The binder covers a patch of peptide methionine sulfoxide reductase MsrB formed by a few strands and the loops around them. Aromatic side chains and cysteines give the patch a nonpolar middle, while charged residues and exposed backbone line its rim. An 86-residue minibinder meets it mainly with three strands and an N-terminal loop.

Target sequence: MTAKDSKSEDEWKQKLTKEQYHVLRLKGTERPFSGKYWNNREKGLYYCAGCGAPLFDSNAQFESGCGWPSFSAPISDKDVDMQSDLSLGMKREEVLCNKCGSHLGHVFDDGPKLTGLRYCINSISLDFKPEV

Starting binder sequence: DNEIRYHLTLETFEKILKELDEKGISNSKYSKEEVEEILKKIKKVLKKGKSVLAMQWKDEDGNTVYFFNFKDLKTGKYLNLMLIVR

This is the structural model for those sequences.
Amino acid sequence: MTAKDSKSEDEWKQKLTKEQYHVLRLKGTERPFSGKYWNNREKGLYYCAGCGAPLFDSNAQFESGCGWPSFSAPISDKDVDMQSDLSLGMKREEVLCNKCGSHLGHVFDDGPKLTGLRYCINSISLDFKPEV
Amino acid sequence: DNEIRYHLTLETFEKILKELDEKGISNSKYSKEEVEEILKKIKKVLKKGKSVLAMQWKDEDGNTVYFFNFKDLKTGKYLNLMLIVR
């Protein structure tokens, strides 16, 4: 168990909207095309909506038509945690913020050639800050 | 809680296909023939052991909505399909 944010679930409920809590803490998924960022093309950085940690760079963002923002990689592999299925090759499913443990989304193995990965991330788990 | 995105398996897809055959389906984007072709493409991707993204939920009328997203093996482009099952 790595150093995660020590906030209690009651503290999370006070910090987060009901919709954020449902996704970030209860592992729900926003419906496709419903969030803020599935078609965002601005340059900038995406931060964890729970704790503010930097997670994704728009330079790694690509169009997947999936109805959620899609990234080929996080800013650093250490910024996220993933569940691994050791019996299956590149099949990693859930993506969590490493700092606070909030649910971000899921990863698929059908991404662009550089990484082969597609991080399919809920918009509500992210705060986008455009490049100045 | 029950509305989560997941990796579709061939077993689950076969069950969904059986449901689609038994019930009325609709979608706003594709013809019936195009839907059938996309469903065949999904099956081919799954048979090759490649990922297909899936999600389902109930709409306001209680209909099941299925959403699929995947990379077409021939073109390398991503496709999606949203079906309402009544």
């Amino acid at each position: 168990m790595t150093a995660k944010d020590s906030k209690s679930e009651d503290e999370w409920k006070q910090k987060l909207t009901k919709e954020q809590y449902h996704v970030l803490r209860l592992k729900g998924t926003e419906r496709p095309f419903s969030g803020k960022y599935w078609n965002n093309r601005e340059k900038g950085l995406y931060y964890c909506a729970g704790c503010g940690a930097p997670l994704f760079d728009s330079n790694a963002q690509f169009e997947s038509g999936c109805g959620w923002p899609s990234f080929s990689a996080p800013i650093s592999d250490k910024d996220v945690d993933m569940q691994s299925d050791l019996s299956l090759g590149m099949k990693r499913e859930e993506v969590l913020c490493n700092k606070c443990g909030s649910h971000l989304g899921h990863v698929f193995d059908d991404g662009p050639k550089l990484t082969g990965l597609r991080y399919c991330i809920n918009s509500i788990s992210l705060d986008f800050k455009p490049e100045v | 809680d029950n509305e989560i995105r997941y990796h579709l398996t061939l077993e689950t897809f076969e069950k969904i296909l059986k449901e689609l055959d038994e019930k009325g389906i609709s979608n706003s984007k594709y013809s019936k023939e195009e839907v059938e072709e996309i469903l065949k493409k999904i099956k081919k991707v799954l048979k090759k052991g490649k990922s297909v993204l899936a999600m389902q939920w109930k709409d306001e009328d209680g209909n099941t909505v299925y959403f699929f997203n995947f990379k077409d093996l021939k073109t390398g482009k991503y496709l999606n399909l949203m079906l309402i099952v009544r």

All structures and outcomes here are computed predictions, untested by experiment. Each round mutates the parent, meaning the best binder so far, and is judged against it.

Round 1 makes L53P in the binder's first strand, where leucine rests on the target's W68, F108 and C120. The mutant is inferior by the score. Proline reaches only F108, and the binder's N-terminal loop loses its backbone hydrogen bonds to target T29. A shorter side chain and the missing amide hydrogen, which a strand normally uses, probably both contribute.

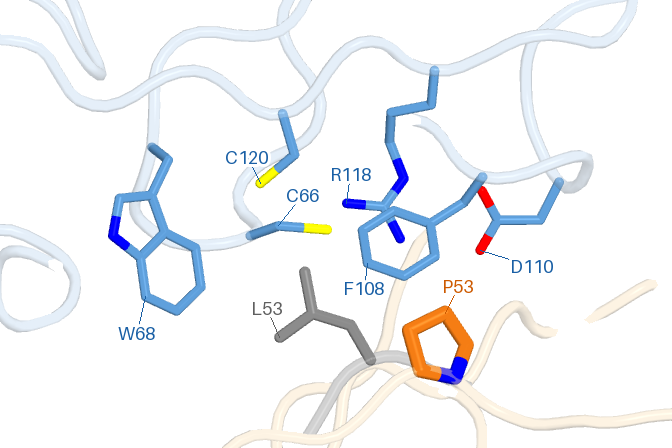
L53P near target W68, F108 and C120, with the old side chain gray, the new one orange and target residues blue. Each close-up shows one of several predicted models, with close polar atoms joined by dashes; the text counts only contacts that most of the models share.

Round 2 combines D1E+F67W. The binder's D1 has no lasting contact, while F67, in the second strand, lies against target P32, F33, C66 and W68. The modelled interface deteriorates. E1 stays unengaged, and tryptophan keeps all four partners while adding a hydrogen bond to the C66 backbone. The contacts do not explain the decline, though the larger ring may fit awkwardly.

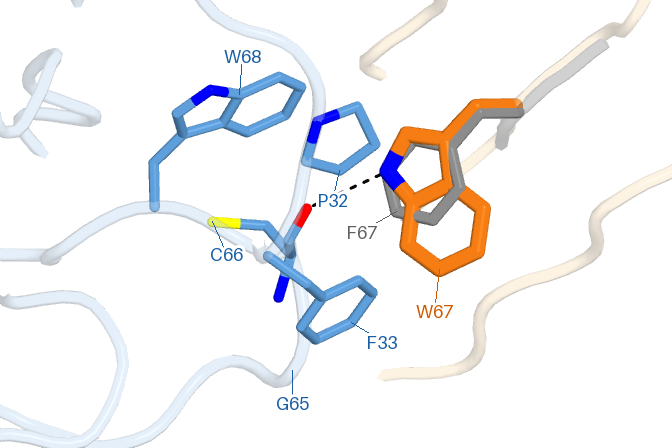
F67W beside target P32, F33, C66 and W68.

In round 3, Y78L replaces a third-strand tyrosine that touches target F62, S64 and R118 and hydrogen-bonds to the D110 backbone. This design is expected to be a weaker binder. Leucine contacts S64, D110 and R118 but loses F62 and the hydrogen bond, suggesting that the site rewards an aromatic ring with a polar tip.

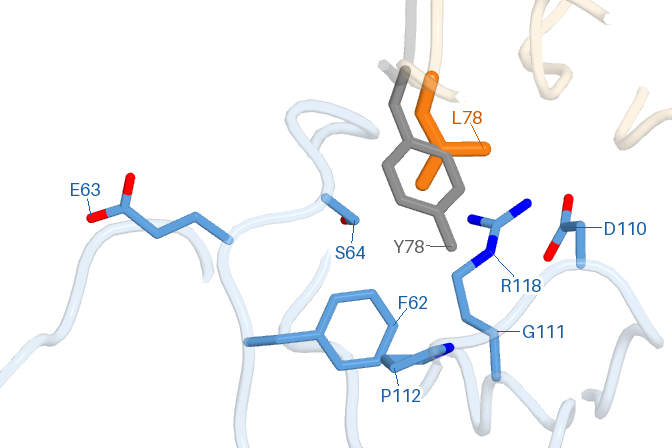
Y78L among target F62, S64, D110 and R118.

Round 4 tests E3R+L53V. The binder's E3 forms a salt bridge with target R31 and a backbone hydrogen bond with T29, and L53 spans W68, F108 and C120. The pair is far inferior by the score. Arginine finds a salt bridge with target E19 but puts positive charge near R31, and valine retains only F108. Repulsion and an underfilled nonpolar site are both plausible, and their shares cannot be separated.

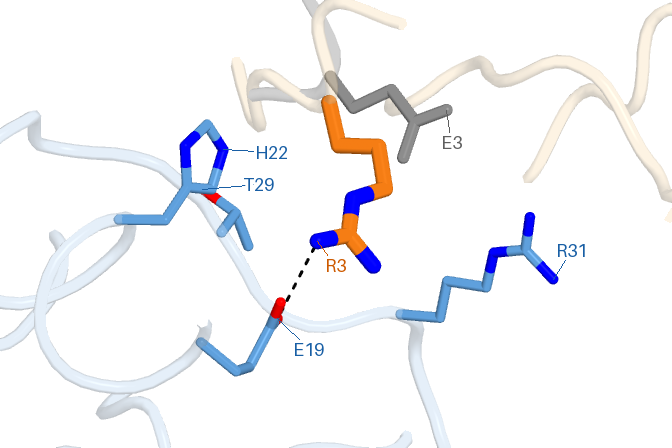
E3R with target E19, T29 and R31.

H7V, in round 5, removes a loop histidine that sits against target E93 and F108 and hydrogen-bonds to the V107 backbone. The modelled interface deteriorates. Valine touches target K91 and F108 but has no polar group to offer V107, and that lost bond may be part of the cost.

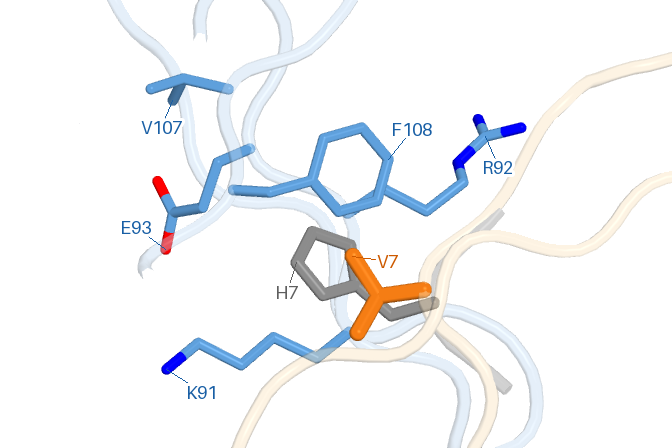
H7V near target K91, E93, V107 and F108.

Round 6 shortens the binder's partner for target R31 with E3D. By the score, the design is level with the parent, which is retained. Aspartate keeps the backbone bond to target T29 and gives up the salt bridge. That bridge apparently contributes little, as is common for ion pairs open to water.

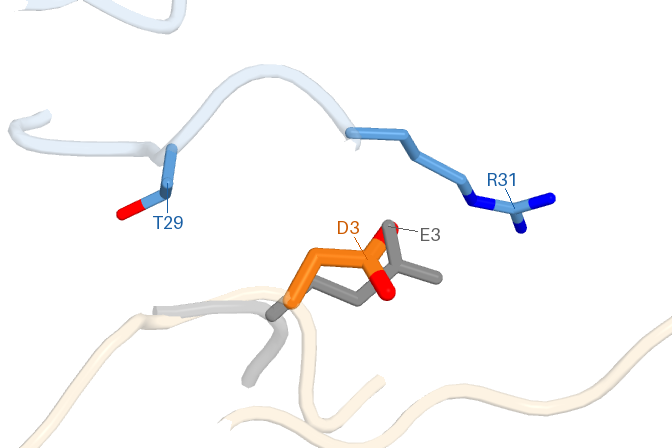
E3D beside target T29 and R31.

Round 7 brings I4V+Y6I, at two loop positions with only glancing contacts: I4 to target K27 and T29, Y6 to F108. A weaker binder is expected. Valine now lies against T29 and isoleucine against target H106 and F108, but the binder's E3 and R5 lose their backbone bonds to T29, and the R31 bridge opens. The new packing seems to displace the loop.

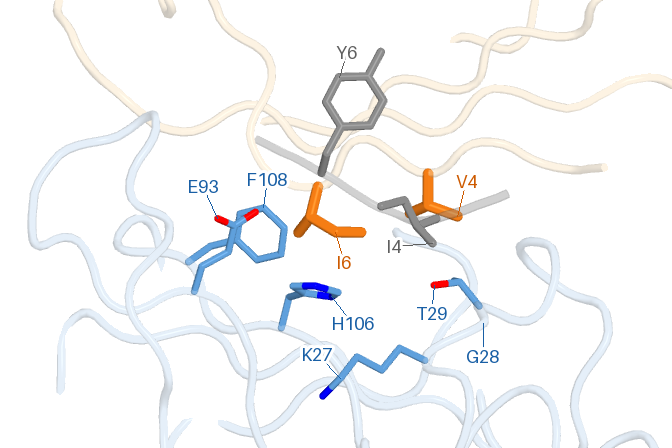
I4V+Y6I with target T29, H106 and F108.

Round 8 pairs R5A+Y6E. The binder's R5 extends along target T29, W68, F108 and C120, hydrogen-bonding to H106, N122 and the C120 backbone, while its own backbone bonds to T29. Y6 only grazes F108. The result is inferior by the score. Alanine holds no persistent contact, and glutamate merely brushes target R92 and F108. Vacating the arginine's site is the likelier cause, although neither mutation is tested alone.

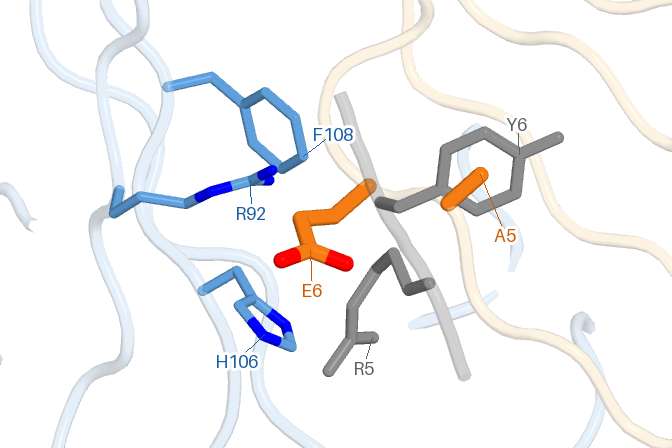
R5A+Y6E near target R92, H106 and F108, with the old binder laid onto the new pose.

Round 9 applies D1S+L53E, changing the binder's free first residue and the leucine on target W68, F108 and C120. The modelled interface deteriorates. Serine hydrogen-bonds to target H22, and glutamate keeps W68 and F108 and forms a salt bridge with R118. However, the C120 contact and the loop's backbone bonds to T29 disappear. Placing a carboxylate in nonpolar surroundings may cost more than the bridge repays.

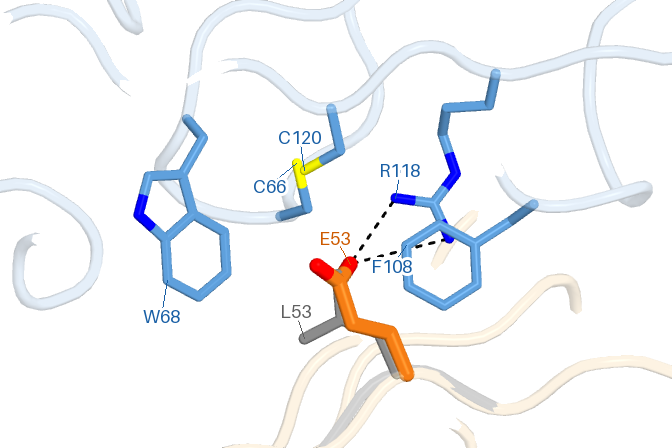
L53E among target W68, F108, R118 and C120.

Round 10 puts Y78D where the binder's tyrosine links target F62, S64, D110 and R118. This design is expected to be a much weaker binder. Its placement on the target is too uncertain for contacts to be read. Loss of the ring is a likely cause, perhaps aggravated by negative charge near D110.

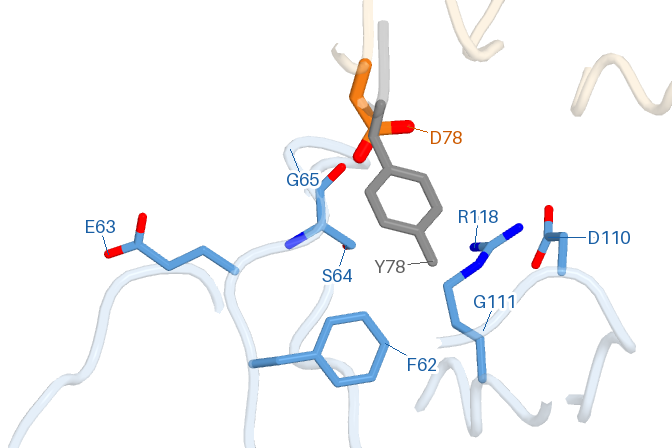
Y78D with target F62, S64, D110 and R118.

Round 11 returns to the loop with I4Q+H7Y. The binder's I4 skims target K27 and T29, and H7 engages E93, F108 and the V107 backbone. The combination is inferior by the score. Glutamine hydrogen-bonds to target R92 and the K27 backbone, while tyrosine keeps histidine's partners and adds a backbone bond to K91. Yet the binder's R5 loses its T29 backbone bond, and both R5 and S51 leave F108, so gains at the rim may disturb the centre.

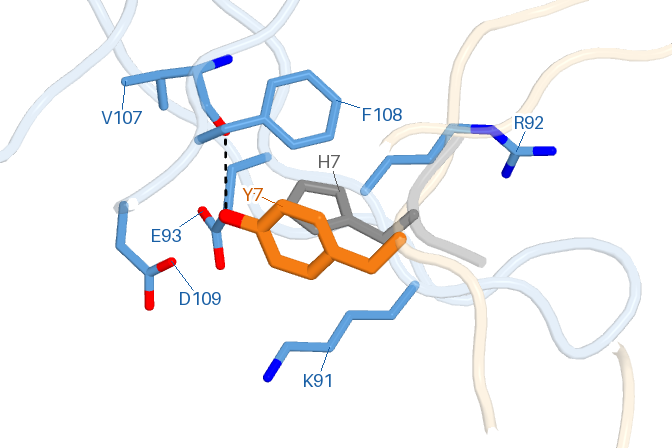
H7Y near target K91, E93, V107 and F108.

In round 12, F67M exchanges the ring that meets target P32, F33, C66 and W68 for a flexible, unbranched side chain. The modelled interface improves, and this design becomes the parent. Methionine touches only P32 and W68. The binder's R5 gains packing against target H106, while E3 and N80 lose hydrogen bonds to the target backbone. The contacts offer no clear explanation, but a slimmer side chain may let the two surfaces settle together more easily.

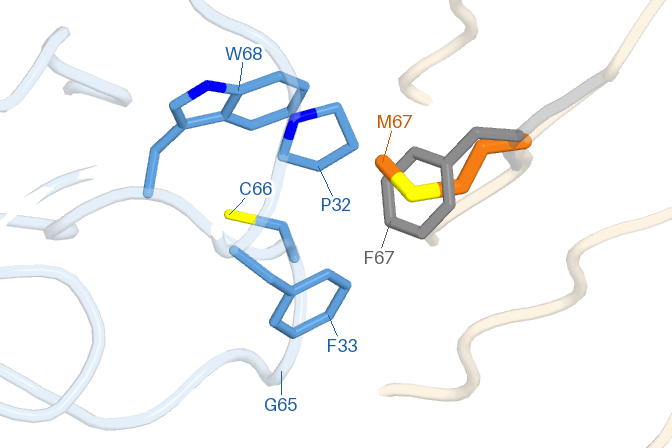
F67M with target P32, F33, C66 and W68.

Round 13 tries M67W in place of that methionine on target P32 and W68. The mutant is far inferior by the score. Tryptophan reaches F33 and C66 as well and bonds to the C66 backbone, but the binder's R5 no longer lies against H106, and S51 loses a bond to the target's D109 backbone. In line with round 2, bulk here seems to hinder the fit elsewhere.

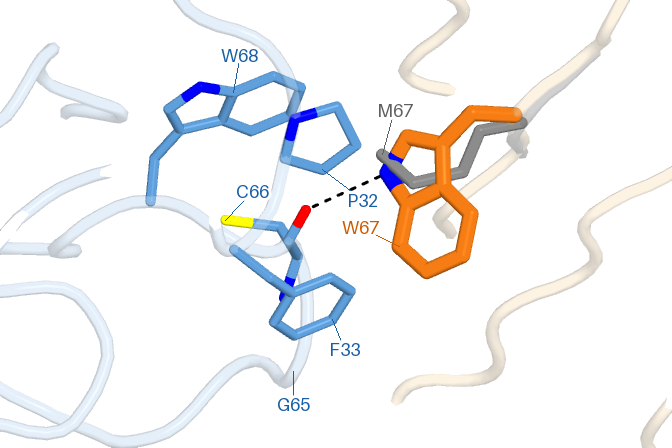
M67W beside target P32, F33, C66 and W68.

Round 14 makes L53M, again replacing the leucine on target W68, F108 and C120. The design is expected to be a weaker binder. Methionine keeps all three and adds C66, so no missing partner accounts for the result. Leucine's branched, less mobile shape may simply match this site better.

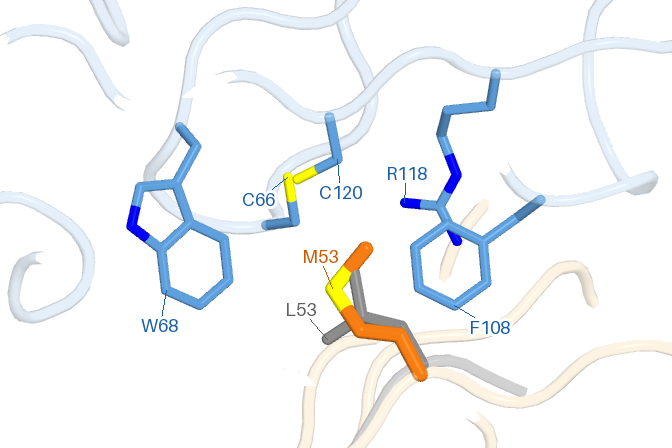
L53M among target C66, W68, F108 and C120.

Round 15 joins I4F+K50I. In the current parent, I4 rests against target G28 and R92, and the loop residue K50 lightly touches D109. The modelled interface deteriorates. Phenylalanine turns to target L88, and isoleucine only skims D109 and D110. The binder's R5 loses its T29 backbone bond and its packing against H106, which suggests another shift of the loop, though either mutation could be responsible.

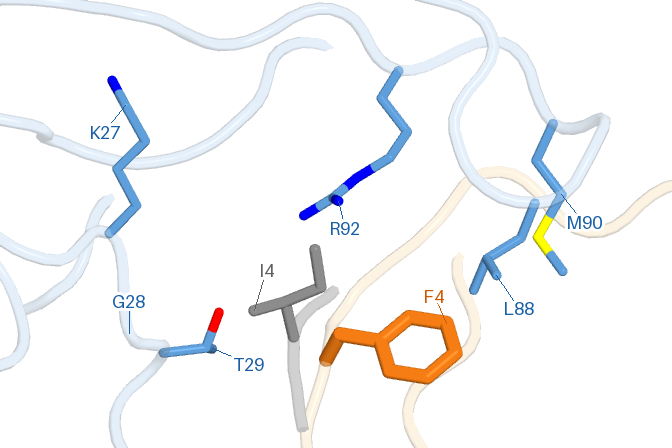
I4F near target G28, L88 and R92.

K71Y, in round 16, replaces a second-strand lysine that lies along target D110 and hydrogen-bonds to the backbone of D110 and G111. It is inferior by the score. Tyrosine makes scant contact with D110 and neither bond, and the binder's R5 also loses bonds to T29 and N122. A flexible chain ending in an amine is probably better suited to this loop's backbone carbonyls than a rigid ring.

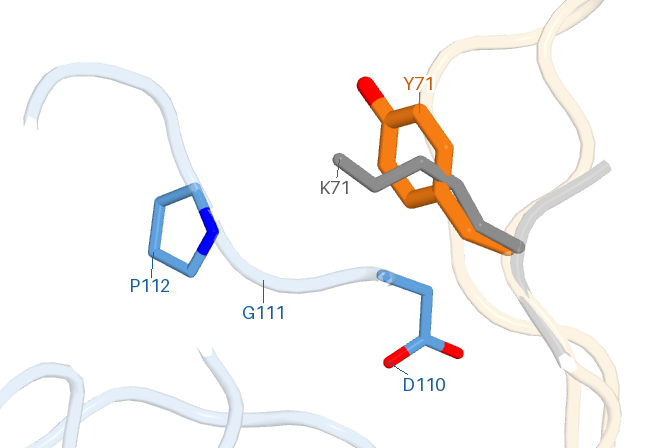
K71Y beside target D110, G111 and P112.

Round 17 combines R5K+M67F. The binder's R5 contacts target T29, W68, H106, C120 and N122, and M67 touches P32 and W68. A much weaker binder is expected. Lysine keeps the hydrogen bond to the C120 backbone but loses those to T29, H106 and N122, while phenylalanine regains F33 and C66. Reversing round 12 presumably explains part of the decline, and lysine's poorly satisfied charge may add to it.

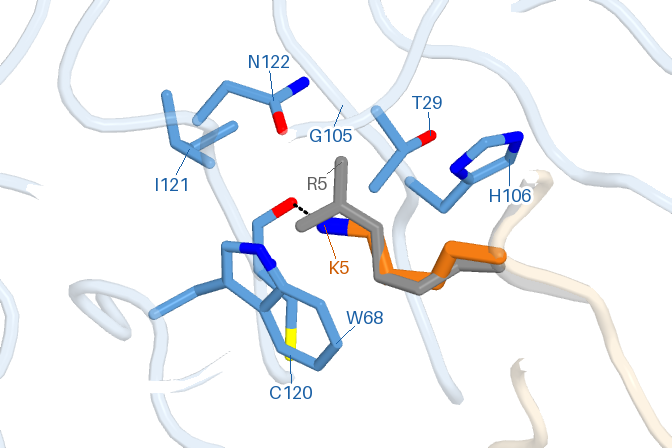
R5K with target T29, W68, H106, C120 and N122.

Round 18 tests R5M+T9S. The binder's arginine lies against target T29, W68, H106 and C120 and bonds through its side chain to H106, N122 and the C120 backbone, while T9 only grazes G89 and M90. The design is superior by the score and becomes the parent. Methionine preserves the four packing partners and the backbone bond to T29, without the side-chain hydrogen bonds. Serine has no lasting contact, and the binder's N69 gains a bond to the target's G65 backbone. Filling the site without burying a charge is a plausible benefit, but T9S may contribute too.

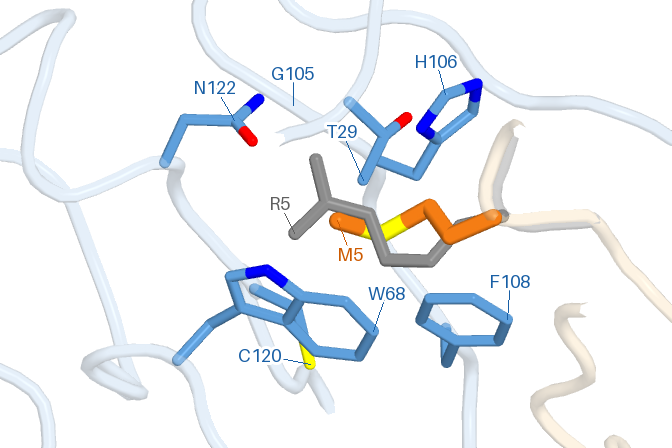
R5M among target T29, W68, H106 and C120.

Round 19 makes Y78S, trimming the tyrosine that contacts target F62, S64, D110 and R118. The modelled interface deteriorates sharply, and the binder can no longer be placed reliably. Serine is uncharged yet fares much like aspartate, pointing to lost bulk as the shared problem. Leucine's milder penalty fits that reading.

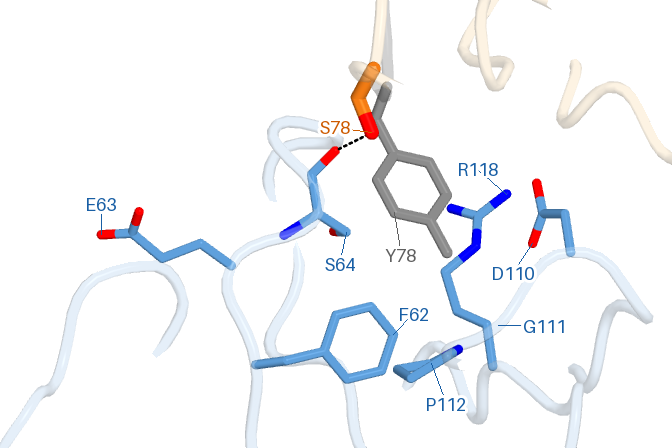
Y78S near target F62, S64, D110 and R118.

The best design overall is that of round 18, which carries R5M+T9S+F67M. It is far superior to the start by the score, and its interface is predicted with confidence.

Final binder sequence: DNEIMYHLSLETFEKILKELDEKGISNSKYSKEEVEEILKKIKKVLKKGKSVLAMQWKDEDGNTVYMFNFKDLKTGKYLNLMLIVR

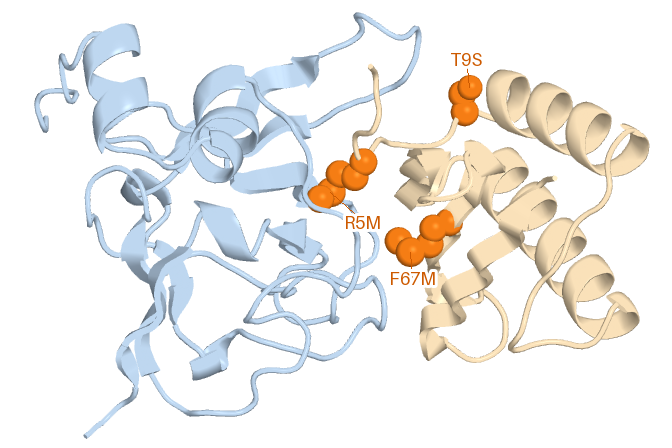
The final complex, with the target pale blue, the binder pale orange and the side chains that differ from the start as orange spheres.

For this target, the predictions favor well-fitted nonpolar side chains around its W68. Binder position 53 prefers leucine against W68, F108 and C120, over shorter, longer or charged alternatives. Position 67 prefers methionine to an aromatic ring against P32 and W68. Position 5 appears to need a long side chain reaching T29, W68, H106 and C120, with methionine favored, although it is tested only alongside T9S. The binder's M55 and W57, never varied, extend this cover across target T29, R31 and P32.

At the rim, the predictions favor tyrosine at binder position 78 against target F62, S64 and R118, lysine at 71 for the backbone of D110 and G111, and histidine at 7 for the V107 backbone. The binder's S51 and N69, also unvaried, supply further hydrogen bonds, and position 3 accepts either acidic residue. They disfavor small side chains at 78 and tryptophan at 67 most clearly and, on evidence from paired mutations, positive charge at 3 and loop changes that pull position 5 off target T29. Extra contacts alone are a poor guide on this surface, since several mutations that add them are predicted to weaken binding.